# Mutating a minibinder against a Lactiplantibacillus DUF4440 protein

The target is a DUF4440 domain-containing protein from Lactiplantibacillus.

Target sequence: MTNKDVLALYRTYNQAMAARDVVTLNHLLTPSFTLTHMTGYQQSRAEWLSQIKDGTMGYQASKEHHVTIDQIDTAHWHLVGQNLVTASVYGGAVQDWPLTSEMQLAVVNGQLQILTAVVTTY

Starting binder, 75 residues: MREEIERIIEEMREAARDNRYGRFMAYHARFLLQAGNLDGILKSVETARARPELRRSEEFDELVDRLEAAAEAAR

Modelled complex:
Amino acid sequence: MTNKDVLALYRTYNQAMAARDVVTLNHLLTPSFTLTHMTGYQQSRAEWLSQIKDGTMGYQASKEHHVTIDQIDTAHWHLVGQNLVTASVYGGAVQDWPLTSEMQLAVVNGQLQILTAVVTTY
Amino acid sequence: MREEIERIIEEMREAARDNRYGRFMAYHARFLLQAGNLDGILKSVETARARPELRRSEEFDELVDRLEAAAEAAR
């Protein structure tokens, strides 16, 4: 697994999110995955995917601006991605959100997966 | 008490103007209130105070203080 594999996974993650493809997202995320919103609220994998599926996290598009990837060891990576995400969130109007996603990724049982995502704005 | 928290959150949404952090905080707080999750609202207050660099206004920060007081009273 290389930084190119991690970048490809990040791009698949954003494409699946924008398409509301929770099946693909579920495969990319560890069972213990958490997403932390810029409000400090931490969601489980199940809660986040449920909110995508029901439109509470109403993602529509994601445009990649910048990605930094650092390999921590043979099986762990740290990624900071900046994407402009078009979404209606928590009943708000559709707008563009300049989001920074800080991710920890690992190889788990031979598969690269996302362990955590911490989201804020840039 | 819920009605007071709702009014504060609406004032926060308006006071946020174009500030993305403030707008997200207000939308999320309204959702959390509807779910009865006052602890989540208080976590958002704690997080907002830890991130002064996110370019909030004095008006917004006063509303954050009021939100905390109202959420604590209702908990």

All structures and binding effects here are computed predictions, not experimental measurements.

## Arginine 23 to tryptophan, arginine 30 to asparagine

Does the starting binder gain or lose affinity with these two mutations?

Prediction: It loses affinity. Binder Arg23, in helix 2, hydrogen-bonds to target Gln95, whereas tryptophan only grazes Gln95 and Ala93. Position 30 makes no lasting contact either way, so the missing bond may contribute. The starting binder remains the working design.

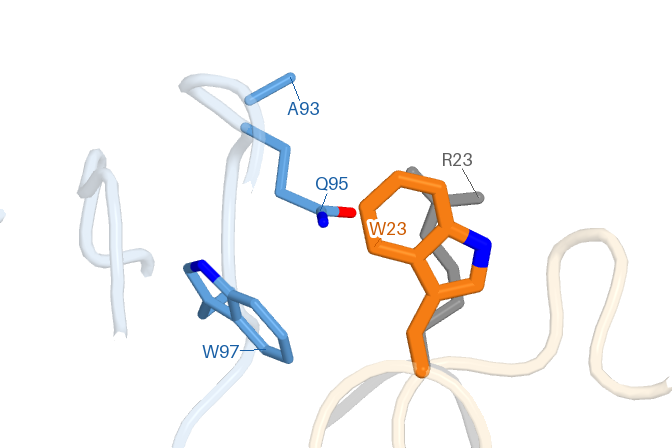
Arginine 23 to tryptophan near target Ala93, Gln95 and Trp97, with the old side chain gray, the new one orange and target residues blue. Dashes in these pictures mark polar contacts in a single prediction; a bond that most other predictions lack is treated as absent in the text.

## Histidine 28 to proline, lysine 43 to asparagine

If the binder took on this pair, would binding suffer?

Prediction: Yes, severely, and no reliable pose emerges. Binder His28 normally hydrogen-bonds to target Thr39 and lies against His37, Tyr41 and Tyr90, while binder Lys43, in helix 3, rests on target Gly40. Proline lacks a backbone hydrogen-bond donor and may disrupt helix 2, though the mutations are not separated.

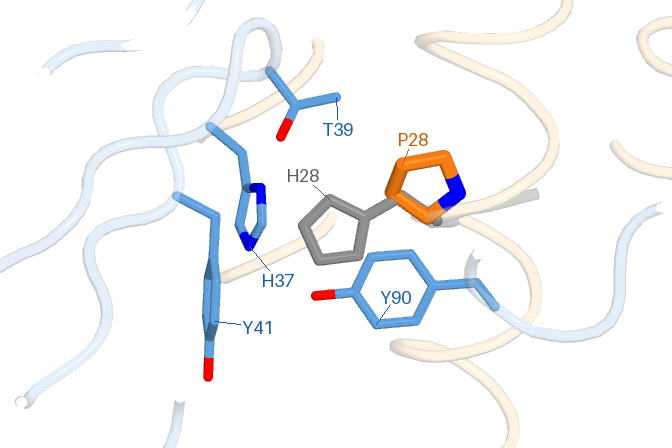
Histidine 28 to proline, overlaid on the earlier pose, with target His37, Thr39, Tyr41 and Tyr90.

## Arginine 20 to histidine, phenylalanine 24 to tyrosine

Do these helix 2 mutations help or hurt?

Prediction: They hurt. Histidine keeps the contact with target Pro98 but loses arginine's contact with Trp97 and its bond to the Asp96 backbone. Binder Phe24 sits among target His37, Met38, Thr39, Val89, Tyr90 and Trp97. Tyrosine stays there and hydrogen-bonds to His37, but binder Met25, His28 and Leu32 each lose a contact. The added hydroxyl may fit this largely nonpolar site poorly.

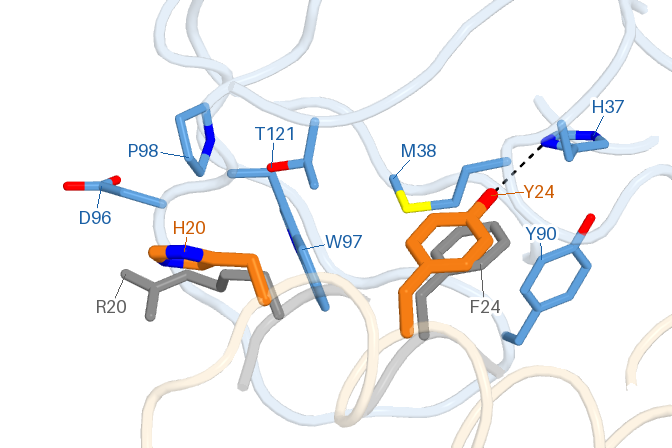
Phenylalanine 24 to tyrosine and arginine 20 to histidine, with target His37, Met38, Tyr90, Asp96, Trp97 and Pro98.

## Alanine 35 to lysine

Were the binder to carry lysine here, how would it fare against the working design?

Prediction: Likely better. Neither residue makes a lasting target contact from this helix 2 position, and binder Met25 and His28 each lose one, so the contacts do not explain the gain. This becomes the working design.

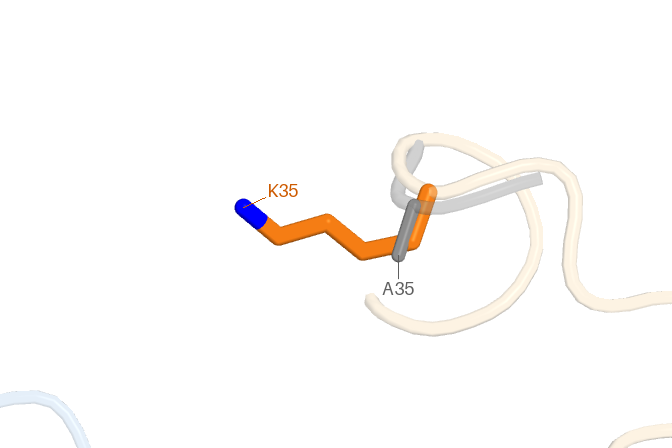
Alanine 35 to lysine, with no target residue close enough to draw.

## Methionine 25 to glutamine, asparagine 37 to phenylalanine, serine 44 to threonine

Where does this design stand relative to the working design?

Prediction: Far behind. Binder position 25 still brushes target Thr39, position 44 still rests on it, and loop position 37 loses only a faint touch on target Tyr41. Such small contact changes leave the large drop unexplained.

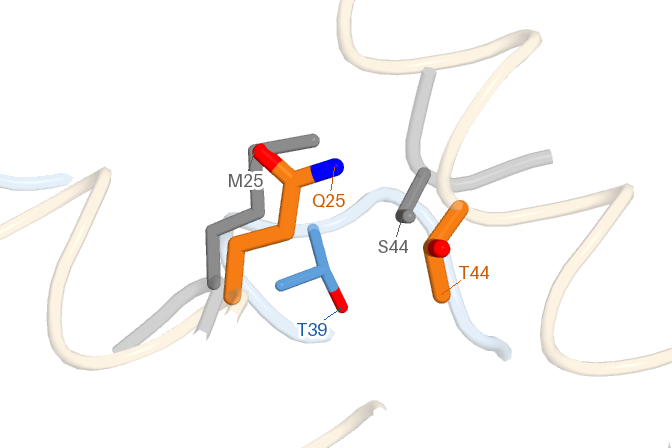
Serine 44 to threonine and methionine 25 to glutamine beside target Thr39.

## Histidine 28 to threonine

Does the binder gain or lose affinity with threonine at 28?

Prediction: It loses a great deal. In the working design, His28 hydrogen-bonds to target Thr39 and Tyr90. Threonine still touches both target tyrosines, Tyr41 and Tyr90, but makes neither bond, probably because its hydroxyl cannot reach. Binder Arg23 and Tyr27 also lose their bonds to target Gln95.

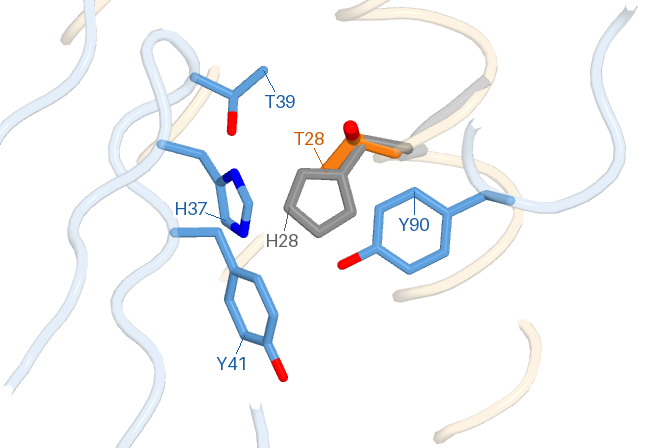
Histidine 28 to threonine among target His37, Thr39, Tyr41 and Tyr90.

## Tyrosine 21 to leucine, arginine 23 to serine

If these two side chains were shortened, would binding suffer?

Prediction: Yes, badly. Leucine lies against target Met38 and Thr39 but cannot make tyrosine's hydrogen bond to the Met38 backbone. Serine loses arginine's bond to target Gln95 and scarcely reaches Trp97, and binder Tyr27 lets go of both. Either mutation could be responsible.

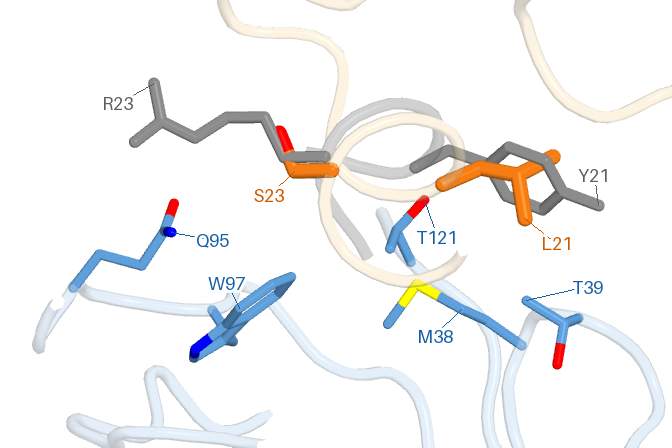
Tyrosine 21 to leucine and arginine 23 to serine, with target Met38, Thr39, Gln95 and Trp97.

## Arginine 20 to proline, serine 44 to isoleucine

Does this combination help or hurt?

Prediction: It helps. Proline gives up the bond to the target Asp96 backbone but stays against Trp97 and Pro98. Its rigid ring may suit the start of helix 2. Isoleucine, in helix 3, offers target Thr39 more nonpolar surface than serine does. Neither is tested alone, and both enter the working design.

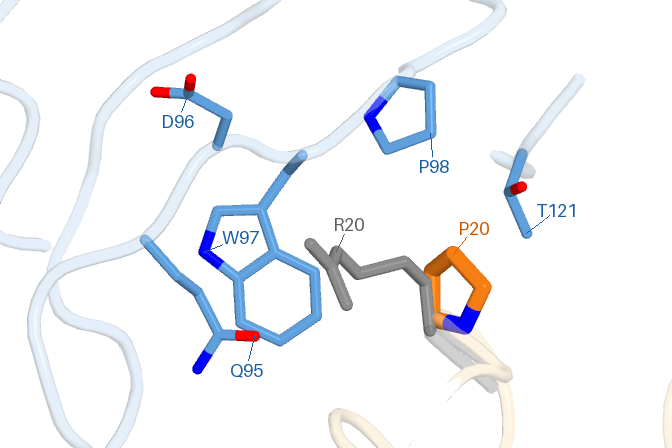
Arginine 20 to proline beside target Asp96, Trp97 and Pro98.

## Leucine 32 to isoleucine

Were the binder to carry isoleucine here, how would it fare?

Prediction: Likely on par with the working design. These similar nonpolar side chains both lack a lasting target contact in this pose. Leu32 stays.

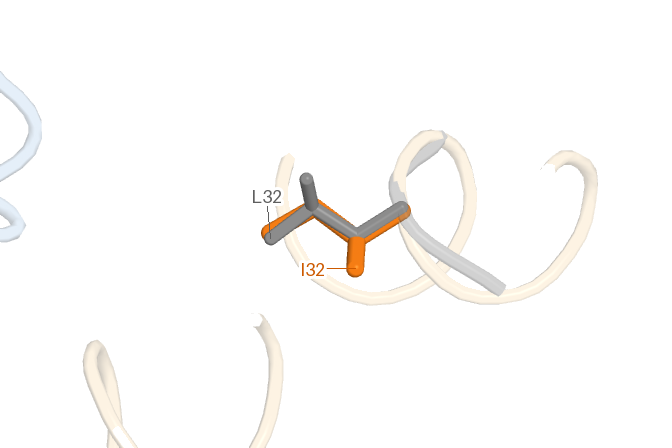
Leucine 32 to isoleucine, with no target residue within drawing range.

## Alanine 15 to valine, histidine 28 to glutamate, leucine 54 to phenylalanine

Where do these mutations leave the binder relative to the working design?

Prediction: Behind. Glutamate keeps the hydrogen bond to target Thr39 but not the one to Tyr90. In a binder loop, Phe54 reaches target Thr39 where leucine only skims Thr120, while position 15, in helix 1, stays off the interface. The pose shifts, and binder Arg23 leaves target Gln95 and Trp97. No single cause can be assigned.

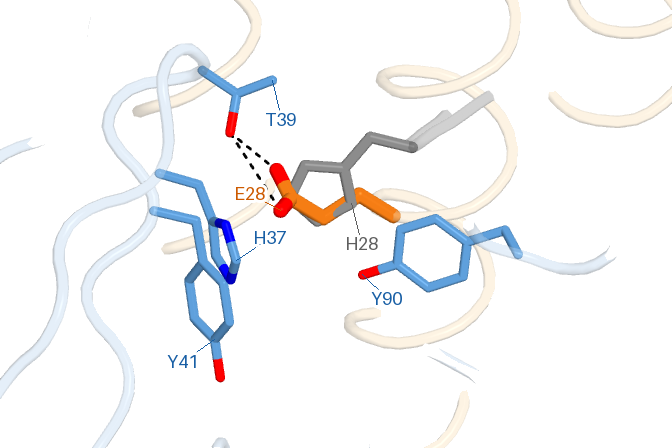
Histidine 28 to glutamate among target His37, Thr39, Tyr41 and Tyr90.

## Phenylalanine 31 to aspartate

Does the binder gain or lose affinity with aspartate at 31?

Prediction: Neither. Binder Phe31, in helix 2, lies against target Thr56 and Tyr90, and aspartate keeps only Tyr90. The ring and its Thr56 contact appear dispensable. The working design is unchanged.

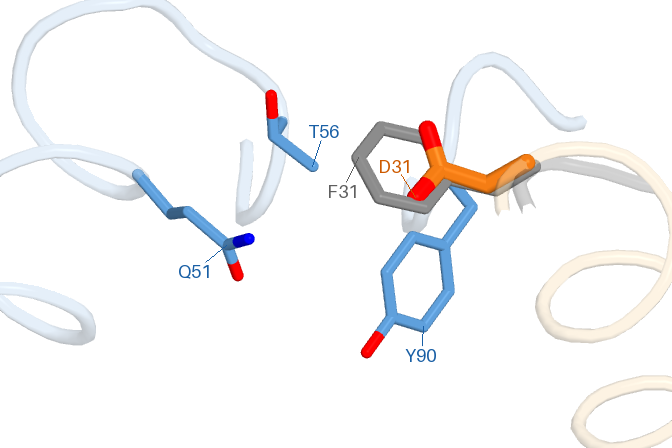
Phenylalanine 31 to aspartate near target Gln51, Thr56 and Tyr90.

## Phenylalanine 31 to proline

If proline took this position, would binding suffer?

Prediction: Yes, greatly. Proline loses target Thr56 and Tyr90 and only grazes Tyr41. Further along, binder Arg23 loses target Gln95 and binder Phe24 loses target His37. Since aspartate is tolerated, a distorted helix is a likelier cause than the missing aromatic ring.

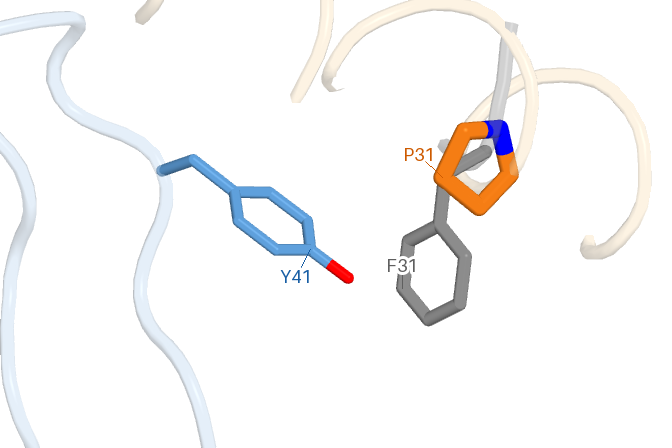
Phenylalanine 31 to proline near target Tyr41, with the old binder overlaid on the new pose.

## Methionine 25 to leucine, phenylalanine 31 to tyrosine, leucine 54 to alanine

Do these three mutations help or hurt?

Prediction: Neither. Leucine preserves the contact with target Thr39, and tyrosine those with Thr56 and Tyr90, as suits conservative swaps. Alanine drops a faint touch on target Thr120, while binder Arg51 gains a bond to the target Met38 backbone. None is kept.

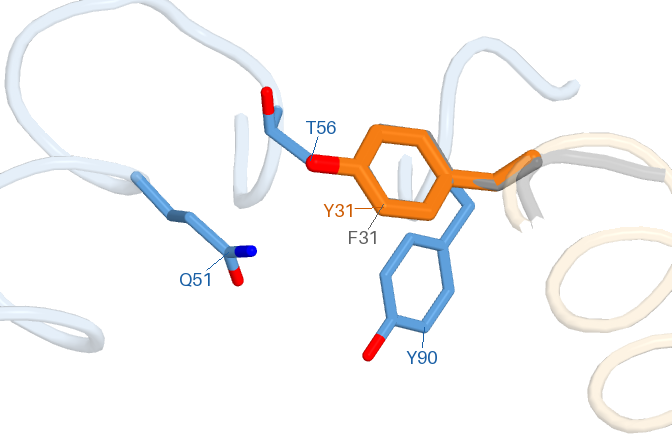
Phenylalanine 31 to tyrosine near target Gln51, Thr56 and Tyr90.

## Tyrosine 27 to tryptophan, phenylalanine 31 to glutamate

Were the binder to carry both, how would it fare against the working design?

Prediction: Likely far worse. Tryptophan keeps tyrosine's contact with target Gly92 but loses Trp97. Glutamate retains only target Tyr90, as the tolerated aspartate does. That casts suspicion on tryptophan's bulk beside the target loop, without isolating it.

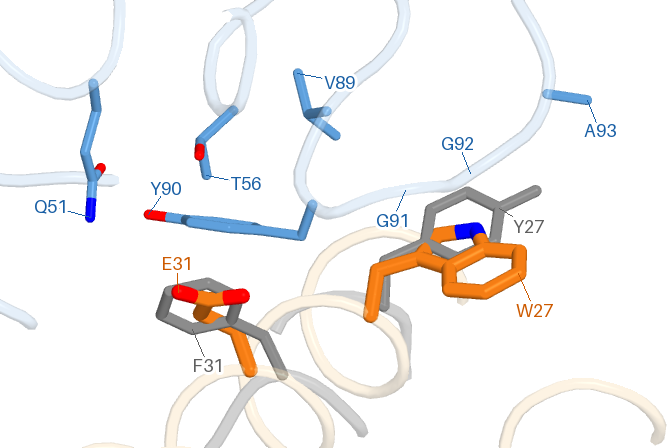
Tyrosine 27 to tryptophan and phenylalanine 31 to glutamate, with target Thr56, Tyr90, Gly91 and Gly92.

## Histidine 28 to aspartate, leucine 32 to isoleucine, leucine 54 to phenylalanine

Where does this design stand relative to the working design?

Prediction: Ahead. Aspartate keeps histidine's hydrogen bonds to target Thr39 and Tyr90, whose hydroxyls suit a carboxylate. Isoleucine now meets target Tyr41, and phenylalanine covers Met38 and Thr39. The pose shifts, bringing binder Tyr21 onto target Trp97 and Thr121 and taking binder Arg23 off target Gln95. Ile32 is neutral alone and Phe54 also appears in a weaker design, so the combination may matter. All three join the working design.

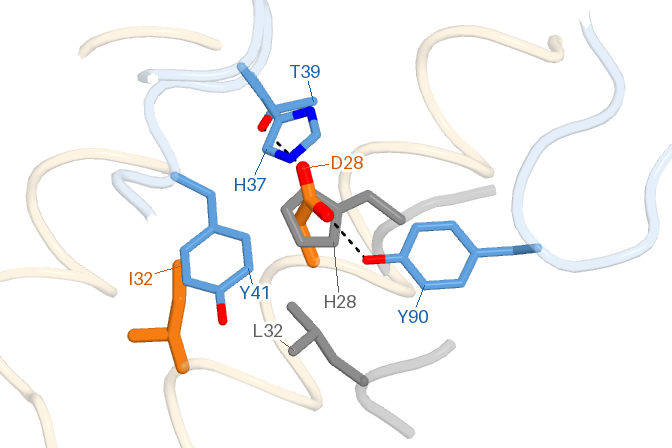
Histidine 28 to aspartate and leucine 32 to isoleucine, with target His37, Thr39, Tyr41 and Tyr90.

## Tyrosine 27 to leucine, aspartate 28 to glutamate, phenylalanine 31 to aspartate

Does the binder gain or lose affinity with this set?

Prediction: Neither. Leucine takes over tyrosine's contact with target Tyr90. Glutamate bonds to target Thr39 but not Tyr90, suggesting the latter bond is optional. Asp31 leaves target Tyr41 and hydrogen-bonds to Gln51, though it sits near the like-charged Glu47. Gains and losses may cancel, and the working design stands.

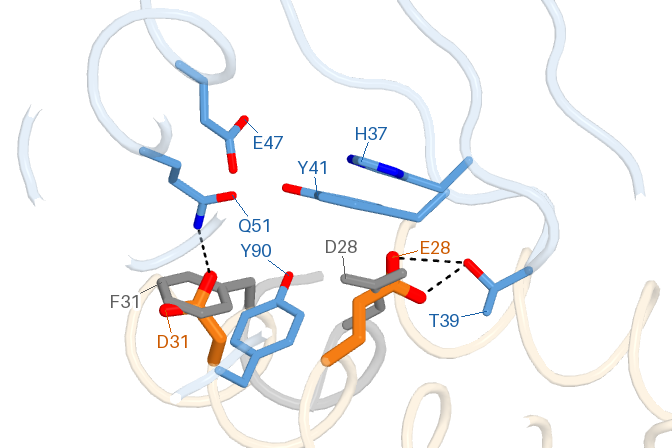
Aspartate 28 to glutamate and phenylalanine 31 to aspartate, with target Thr39, Tyr41, Glu47, Gln51 and Tyr90.

## Tyrosine 21 to leucine, phenylalanine 24 to asparagine, phenylalanine 54 to tryptophan

If these three aromatic residues were replaced, would binding suffer?

Prediction: Yes, heavily. Small, polar asparagine only skims the site that Phe24 fills between target Met38, Met57, Val89, Tyr90 and Trp97. Leucine loses target Thr121, and tryptophan loses target Met38. Emptying the Phe24 site is a plausible main cause, but the others may contribute.

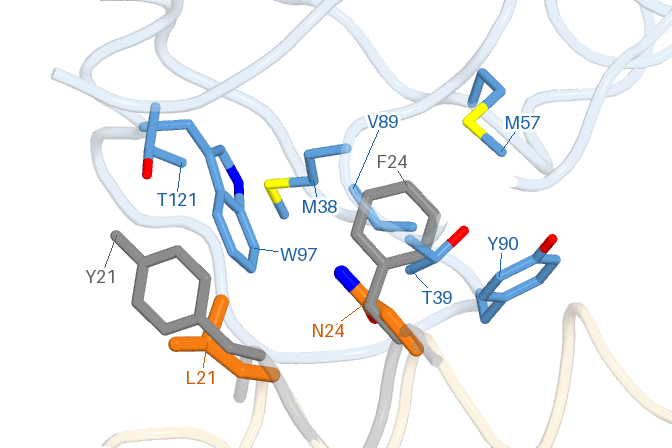
Phenylalanine 24 to asparagine and tyrosine 21 to leucine, with target Met38, Met57, Val89, Tyr90, Trp97 and Thr121.

## The resulting binder

Which design is best overall?

Prediction: The one carrying Pro20, Asp28, Ile32, Lys35, Ile44 and Phe54, which is expected to bind far better than the start and has a confidently modelled interface. In this pose, binder Lys35 forms a salt bridge with target Glu47 and hydrogen-bonds to Tyr41, while binder Arg23 bonds to the backbone of target Val89 and Tyr90.

Final sequence: MREEIERIIEEMREAARDNPYGRFMAYDARFILQKGNLDGILKIVETARARPEFRRSEEFDELVDRLEAAAEAAR

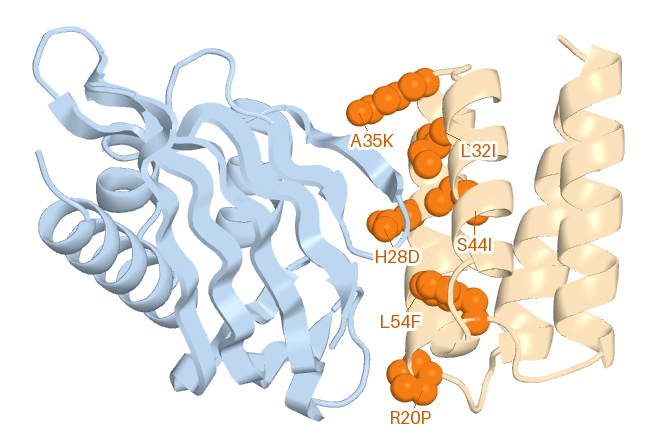
The final complex, with the target pale blue, the binder pale orange and side chains that differ from the start as orange spheres.

## What does this target want from a binder?

The predictions favor an intact helix 2 laid across target Met38, Thr39, Tyr41, Tyr90 and Trp97. Binder position 24 suits phenylalanine, filling a largely nonpolar site. Position 28 needs a side chain that can hydrogen-bond to target Thr39, as histidine and aspartate do, with glutamate giving mixed results. Tyr21 and Arg23 seem worth keeping, although neither is changed alone.

Around this core, the predictions favor lysine at binder position 35 and, in combinations, Pro20 with nonpolar Ile32, Ile44 and Phe54. Position 31 accepts aromatic side chains or aspartate.

They disfavor threonine at binder position 28 and proline in the body of helix 2. Designs with a more polar residue at 24 or tryptophan at 27 also fare worse, though always alongside other mutations.